User: How can a binder cover a site where small nonpolar patches lie among acidic helix residues and lysine-rich loops? The target is a reactive intermediate/imine deaminase from Bacteroidota, possibly one domain of it, and the binder is a 72-residue minibinder.

Target: MKLFQILSLVAILFLSSCTNTDQQKIKKEEKDLIFHSSKLKRKKNAPFSDAVEVGNTLYLAGQVGINPITGKLPKGGITAETRQTIENIKEVLELHGSDLDHVVKCTVILSTTDDFAEFNKIFREYFPNNKPARTTFAAGLLVGAKIEIDVIAVKADGFKEARVN

Starting binder: MTEKKRKLKERLKALIEALKALPFRDPADKKRAKLLVRTGKYLVEDADDEELDDGIAGLKKHVEGMQEELAQ

Predicted complex (target, then binder):
Amino acid sequence: MKLFQILSLVAILFLSSCTNTDQQKIKKEEKDLIFHSSKLKRKKNAPFSDAVEVGNTLYLAGQVGINPITGKLPKGGITAETRQTIENIKEVLELHGSDLDHVVKCTVILSTTDDFAEFNKIFREYFPNNKPARTTFAAGLLVGAKIEIDVIAVKADGFKEARVN
Amino acid sequence: MTEKKRKLKERLKALIEALKALPFRDPADKKRAKLLVRTGKYLVEDADDEELDDGIAGLKKHVEGMQEELAQ
């Protein structure tokens, strides 16, 4: 076989291998991208989703402690507002195949640093085992809320039992 | 506990039972009803008279709206 014919065969093999690698990159798993609207009538026209699903990950809108029955913040201060806020998050998670045990990140906004200790007391009740990563700070909140929380969660399907080191 | 608050709690409990009895077909409506039942139970336990009045009015609207939807 002439040297030119050998070099042409090697070039064909390299091009085929390169094409296979590119085709494998092009055949990446497509992930779901789903914008979940609120089922609450008062949020029907909200300019945001309750949750955005990206593959197995859920990005939740921030929640405040508005009671879905009364349409009002509960009386009873940071204790009552923290409970209702986490219950509102739990409902959105459960609608979309997750739960509080699969929350991996929380962002917590308090209207005042004075509420931190009592907030933490309630937070421990809801996250006794798999403690999410957490950022907490104080800032002005809308609607007179004492607390707002958003979370990032993963769906429960396909995970081994969580481990705590 | 006042007699007024006890009567308000009884009315709210009756609405919670009415909500639980609705024949939901859609799984999302069932999950939504579960939240309303849980939230209603917290009101029964911890609410003041004004919050109980608001809860009765709000839950009545939810039950009536869901009954109308199910009648279609």

Expert: It has to bury nonpolar surface while giving partners to the charged groups it covers. Here the binder presents helix 2, helix 3 and the loop between them. All structures and outcomes below are computed rather than measured, so real binding may differ.

User: With the starting binder as the baseline, what does G58I do in helix 3?

Expert: It is predicted to bind far worse. Binder Gly58 only grazes target Ile69, and with isoleucine no reliable complex emerges. A branched side chain probably cannot fit where glycine lets the helix approach closely.

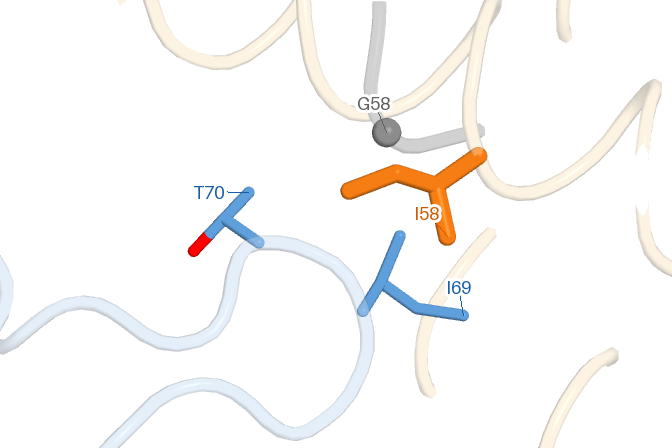
G58I near target Ile69 and Thr70, with the old side chain gray, the new one orange and target residues blue. The close-ups each come from a single predicted structure, whose polar contacts are dashed; the description keeps to bonds found in a majority of the models.

User: What about K31R, L35V and E69D together?

Expert: Predicted binding is about the same, so the baseline stays. In helix 2, binder Arg31 reproduces lysine's contacts, while the shorter Val35 keeps target Glu91 but loses Pro68. Binder position 69, in helix 3, has no lasting contact either way.

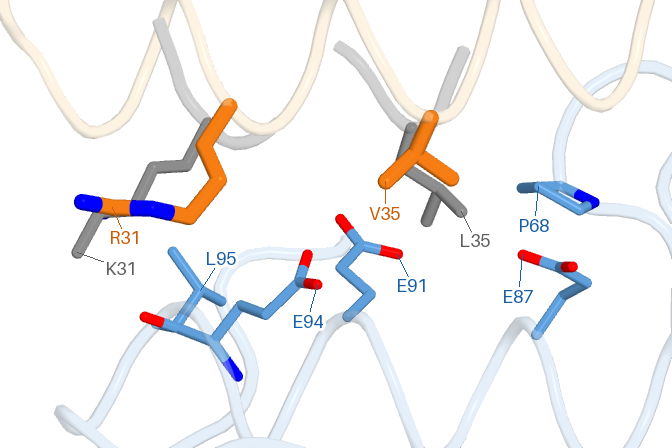
K31R and L35V with target Pro68, Glu87, Glu91, Glu94 and Leu95.

User: And K31I alone?

Expert: This mutation is predicted to boost binding greatly and enters the baseline. Binder Lys31 hydrogen-bonds to the backbone of target Glu94 and lies against Glu94 and Leu95. Isoleucine gives up that bond but covers target Glu91 too, so nonpolar packing seems to suit this patch. Elsewhere, binder Lys34 gains a salt bridge to target Glu94, and binder Leu43 eases off target Thr70.

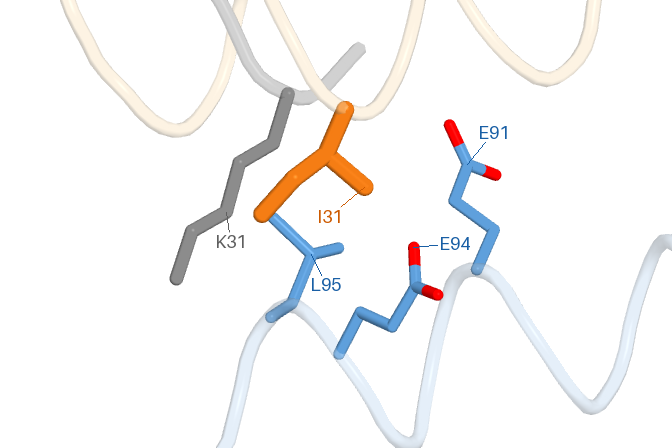
K31I with target Glu91, Glu94 and Leu95.

User: How does L43N fare in helix 2?

Expert: It underperforms badly in silico. Binder Leu43 rests against target Ile69, whereas the asparagine variant cannot be placed with confidence. A polar amide may be costly to bury beside that nonpolar side chain.

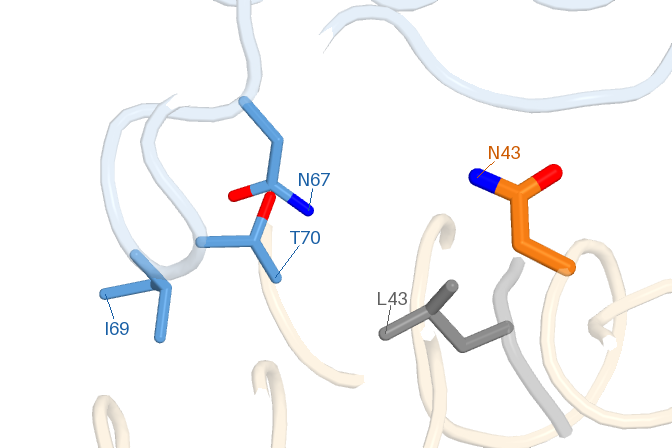
L43N with target Asn67, Ile69 and Thr70.

User: What happens next door with Y42M?

Expert: It is predicted to strengthen binding and is carried forward. Binder Tyr42 contacts target Arg83 and hydrogen-bonds to Glu87 and Tyr126. Methionine keeps the Arg83 contact without those bonds, and binder Leu43 loosens from target Ile69. A flexible chain may fit better than the rigid ring, though the contacts alone do not explain the gain.

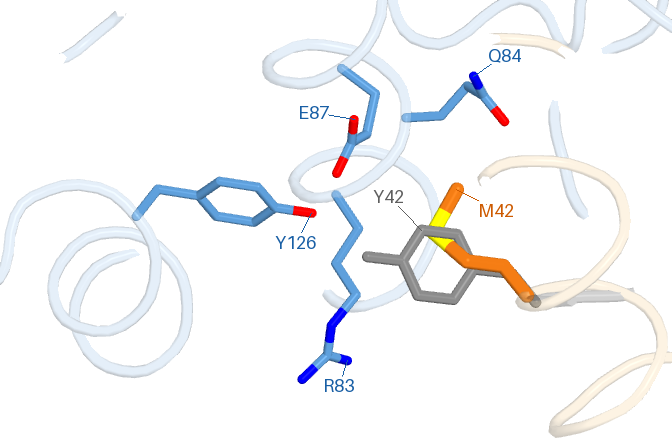
Y42M with target Arg83, Gln84, Glu87 and Tyr126.

User: And E51W, in helix 3?

Expert: The variant is predicted to bind much worse. Binder Glu51 lies along target Lys75 and hydrogen-bonds to its backbone. Tryptophan instead spreads over target Asn67, Thr70, Lys72 and Pro74. The wider coverage apparently cannot replace the hydrogen bond and the negative charge beside this basic loop.

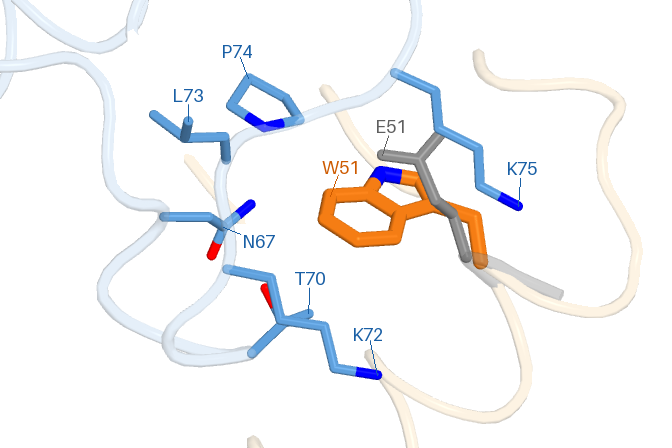
E51W with target Asn67, Thr70, Lys72, Pro74 and Lys75.

User: What comes of combining R32P, L35K and D54L?

Expert: The trio is predicted to diminish binding sharply. Binder Arg32 and Asp54 lose their salt bridges to target Glu91 and Lys72 respectively, although the new Lys35 pairs with Glu91 and hydrogen-bonds to target Asn88. The bridge from binder Lys34 also goes. Proline may distort helix 2, but the trial isolates no single cause.

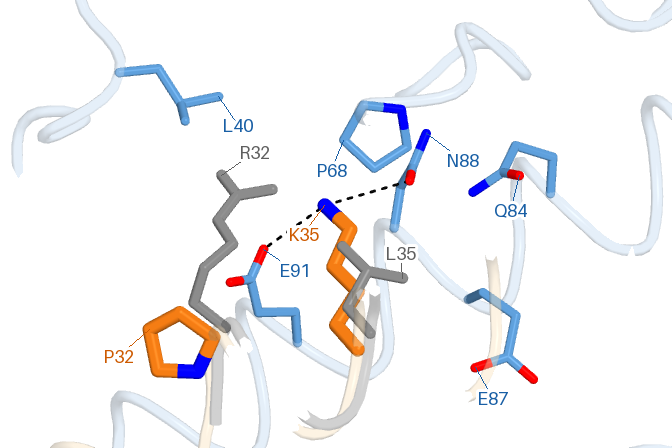
L35K and R32P with target Pro68, Glu87, Asn88 and Glu91.

User: What does H62K do in helix 3?

Expert: It leaves predicted binding essentially unchanged and is not kept. Binder His62 hydrogen-bonds to the backbone of target Pro68, while lysine merely brushes Pro68 and Ile69. The salt bridge from binder Arg32 disappears too, and the contacts do not explain why these losses are tolerated.

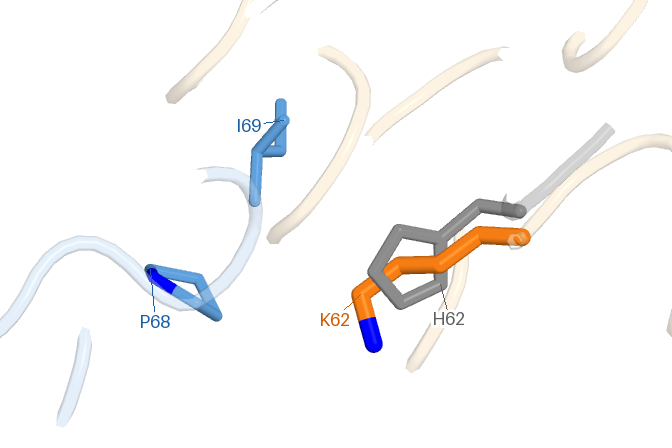
H62K with target Pro68 and Ile69.

User: How about L35F, L43V and H62F?

Expert: This set underperforms in silico. Binder Phe35 adds contact with target Asn88, Val43 stays peripheral, and Phe62 loses the bond to target Pro68. Binder Ile31, Lys34 and Thr39 also lose contacts. The ring at position 35 might displace helix 2, but the mutations cannot be judged separately.

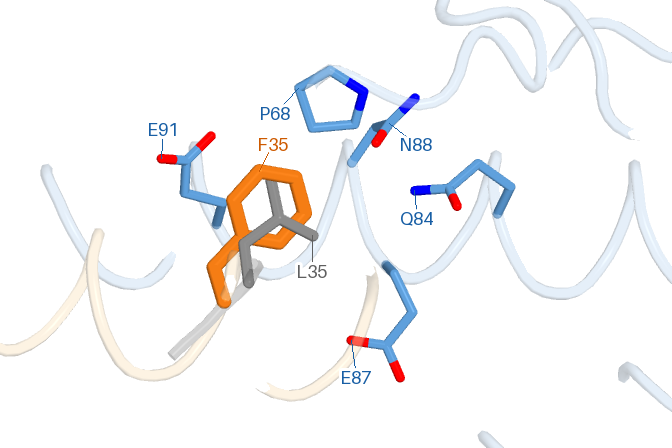
L35F with target Pro68, Gln84, Glu87, Asn88 and Glu91.

User: And R32D?

Expert: It is predicted to weaken binding. Binder Arg32, in helix 2, leans on target Glu91 and forms a salt bridge with it. Aspartate puts a negative charge beside that glutamate, probably turning attraction into repulsion.

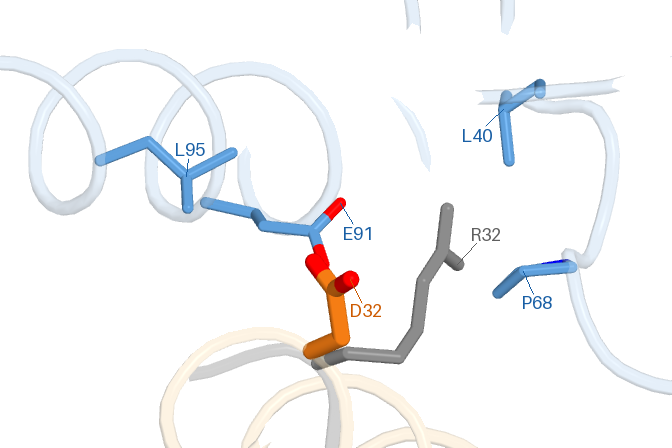
R32D with target Leu40, Pro68, Glu91 and Leu95.

User: What about D48R, in the binder's loop?

Expert: That variant is predicted to bind worse. Binder Asp48 pairs with target Lys75, which arginine hardly reaches. The lysine likely prefers an acidic neighbour to another positive charge.

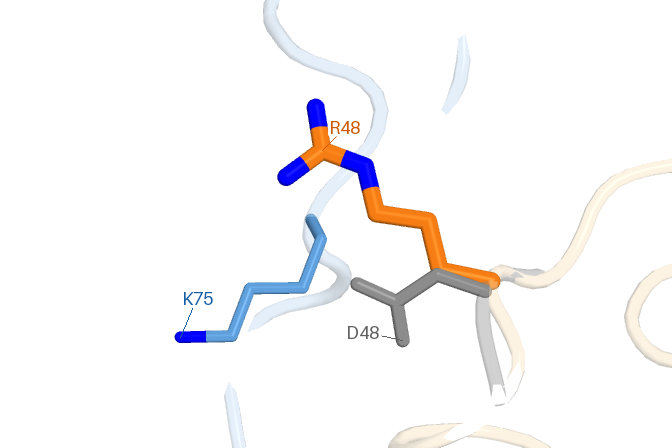
D48R with target Lys75.

User: How do G40E, D48Q and D54M fare together?

Expert: They underperform by a wide margin in silico. Binder Gln48 and Met54 cannot keep the salt bridges to target Lys75 and Lys72, while Glu40 in helix 2, like glycine, only skims target Ile69. A new bridge from binder Asp26 to target Lys39 does not appear to compensate. Lost charge pairing is a plausible cause, though no mutation is isolated.

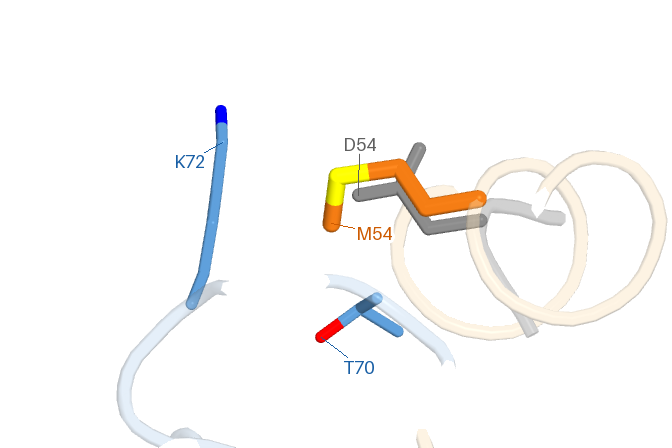
D54M with target Thr70 and Lys72.

User: And L43I with E51Y and D54L?

Expert: The combination is predicted to weaken binding greatly. Binder Ile43 settles against target Asn67, Ile69 and Thr70, and binder Tyr51 trades the bond to the target's Lys75 backbone for one to Thr70. Binder Leu54 touches target Lys72 without a salt bridge, and binder Glu50 loses its bridge to Lys75. Taken together, added packing seems a poor substitute for acids along this loop.

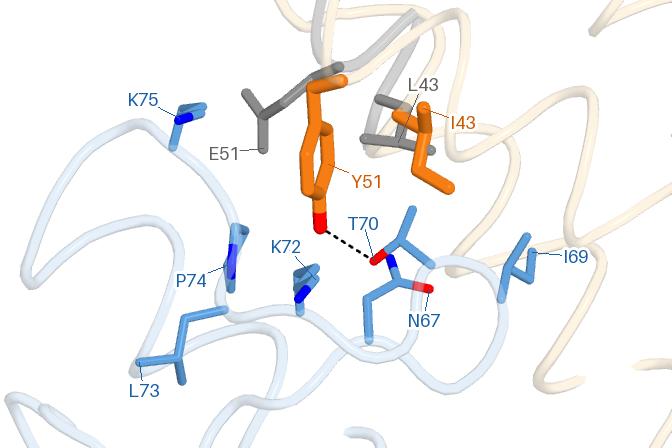
E51Y and L43I with target Asn67, Ile69, Thr70, Leu73, Pro74 and Lys75.

User: What does L43A do?

Expert: It performs about level with the baseline in silico and is not adopted. Binder Leu43 now only brushes target Asn67, Ile69 and Thr70, and alanine makes no persistent contact. Bulk seems dispensable here, which suggests that asparagine's problem is polarity, although that trial has an earlier baseline.

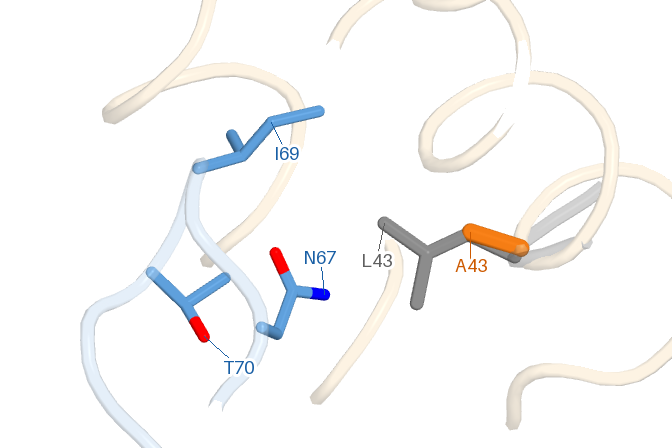
L43A with target Asn67, Ile69 and Thr70.

User: What about L43M, M66F and E69K?

Expert: This variant outperforms in silico and becomes the baseline. Binder Met43 grazes the same target residues as leucine, and positions 66 and 69 in helix 3 make no stable target contact before or after. The contacts do not explain the gain, and no single mutation can take the credit.

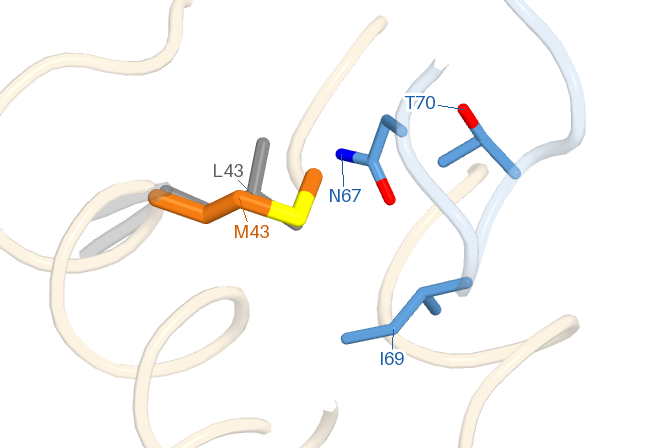
L43M with target Asn67, Ile69 and Thr70.

User: And K34I, in helix 2?

Expert: It is predicted to bind far worse. Binder Lys34 forms a salt bridge with target Glu94, and the isoleucine variant yields no trustworthy arrangement of the two proteins. That charge pair probably helps hold helix 2 in place.

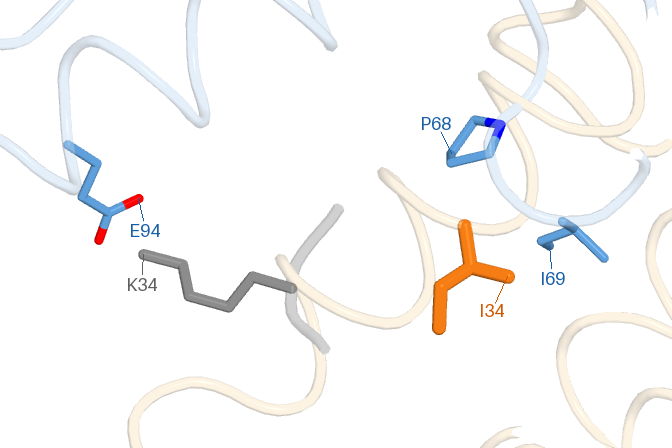
K34I, laid onto the earlier design's pose, with target Pro68, Ile69 and Glu94.

User: How does R38N fare, one turn along?

Expert: Predicted binding holds steady, and the baseline keeps arginine. Binder Arg38 forms a salt bridge with target Glu87 but sits near the positive target Arg83. Asparagine hydrogen-bonds to Glu87 instead, so losing both attraction and repulsion may roughly balance out.

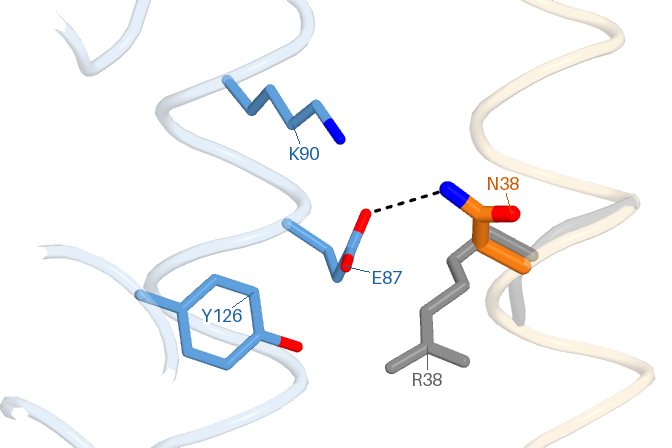
R38N with target Glu87, Lys90 and Tyr126.

User: What does E51K do?

Expert: It is predicted to diminish binding. Binder Lys51 still lies against target Lys75 but lacks glutamate's bond to its backbone. Binder Asp48 also loses its salt bridge, and binder Met42 leaves target Gln84 and Glu87. Every replacement tried at position 51 removes both the acid and that backbone bond, suggesting that one or both matter.

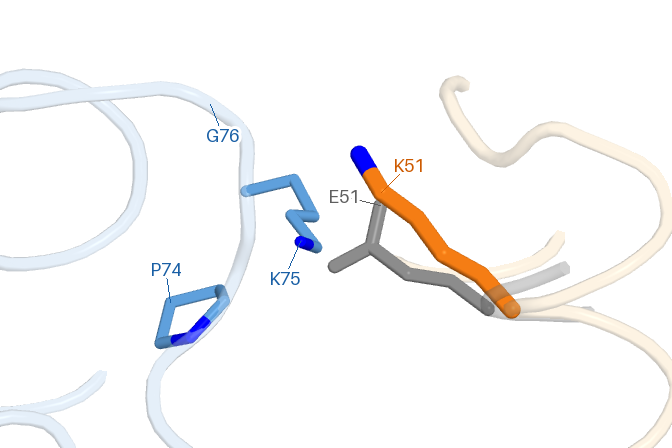
E51K with target Pro74, Lys75 and Gly76.

User: Which design ranks best overall?

Expert: The one carrying K31I, Y42M, L43M, M66F and E69K. It is predicted to bind far better than the start, with a confidently modelled interface.

Its sequence: MTEKKRKLKERLKALIEALKALPFRDPADKIRAKLLVRTGKMMVEDADDEELDDGIAGLKKHVEGFQEKLAQ

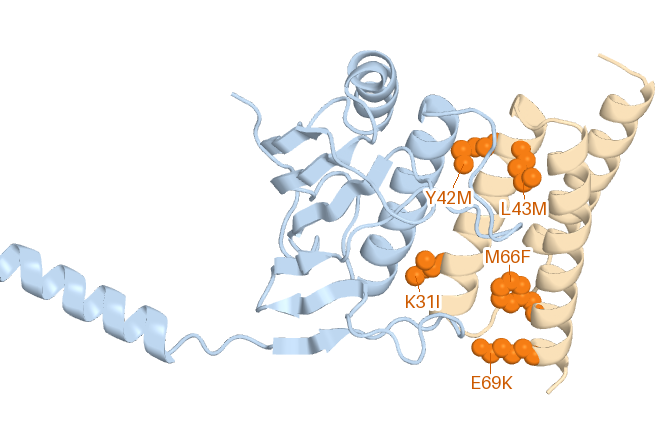
The whole final complex, with the target pale blue, the binder pale orange and side chains that differ from the start as orange spheres.

User: So what does this target want from a binder?

Expert: On helix 2, the predictions favor nonpolar side chains flanked by positive ones. Binder Ile31 covers target Glu91, Glu94 and Leu95, and binder Met42 lies along target Arg83, Gln84 and Glu87. Between them, binder Leu35, Leu36 and Thr39 meet target Pro68, though none is tested alone. Binder Lys34 and Arg32 pair with target Glu94 and Glu91 respectively, while position 38 accepts arginine or asparagine.

Facing the target's lysine-rich loop, the predictions favor acids: binder Asp48, Glu50 and Glu51 around target Lys75, and binder Asp54 at target Lys72. The evidence is most direct for positions 48 and 51. Binder position 43 tolerates alanine, and position 62 tolerates lysine.

The binder changes to avoid, by these predictions, are bulk at Gly58, asparagine at 43, reversed charges at 32, 48 or 51, and nonpolar replacements for Lys34 or Glu51, even where a larger side chain covers more of the target.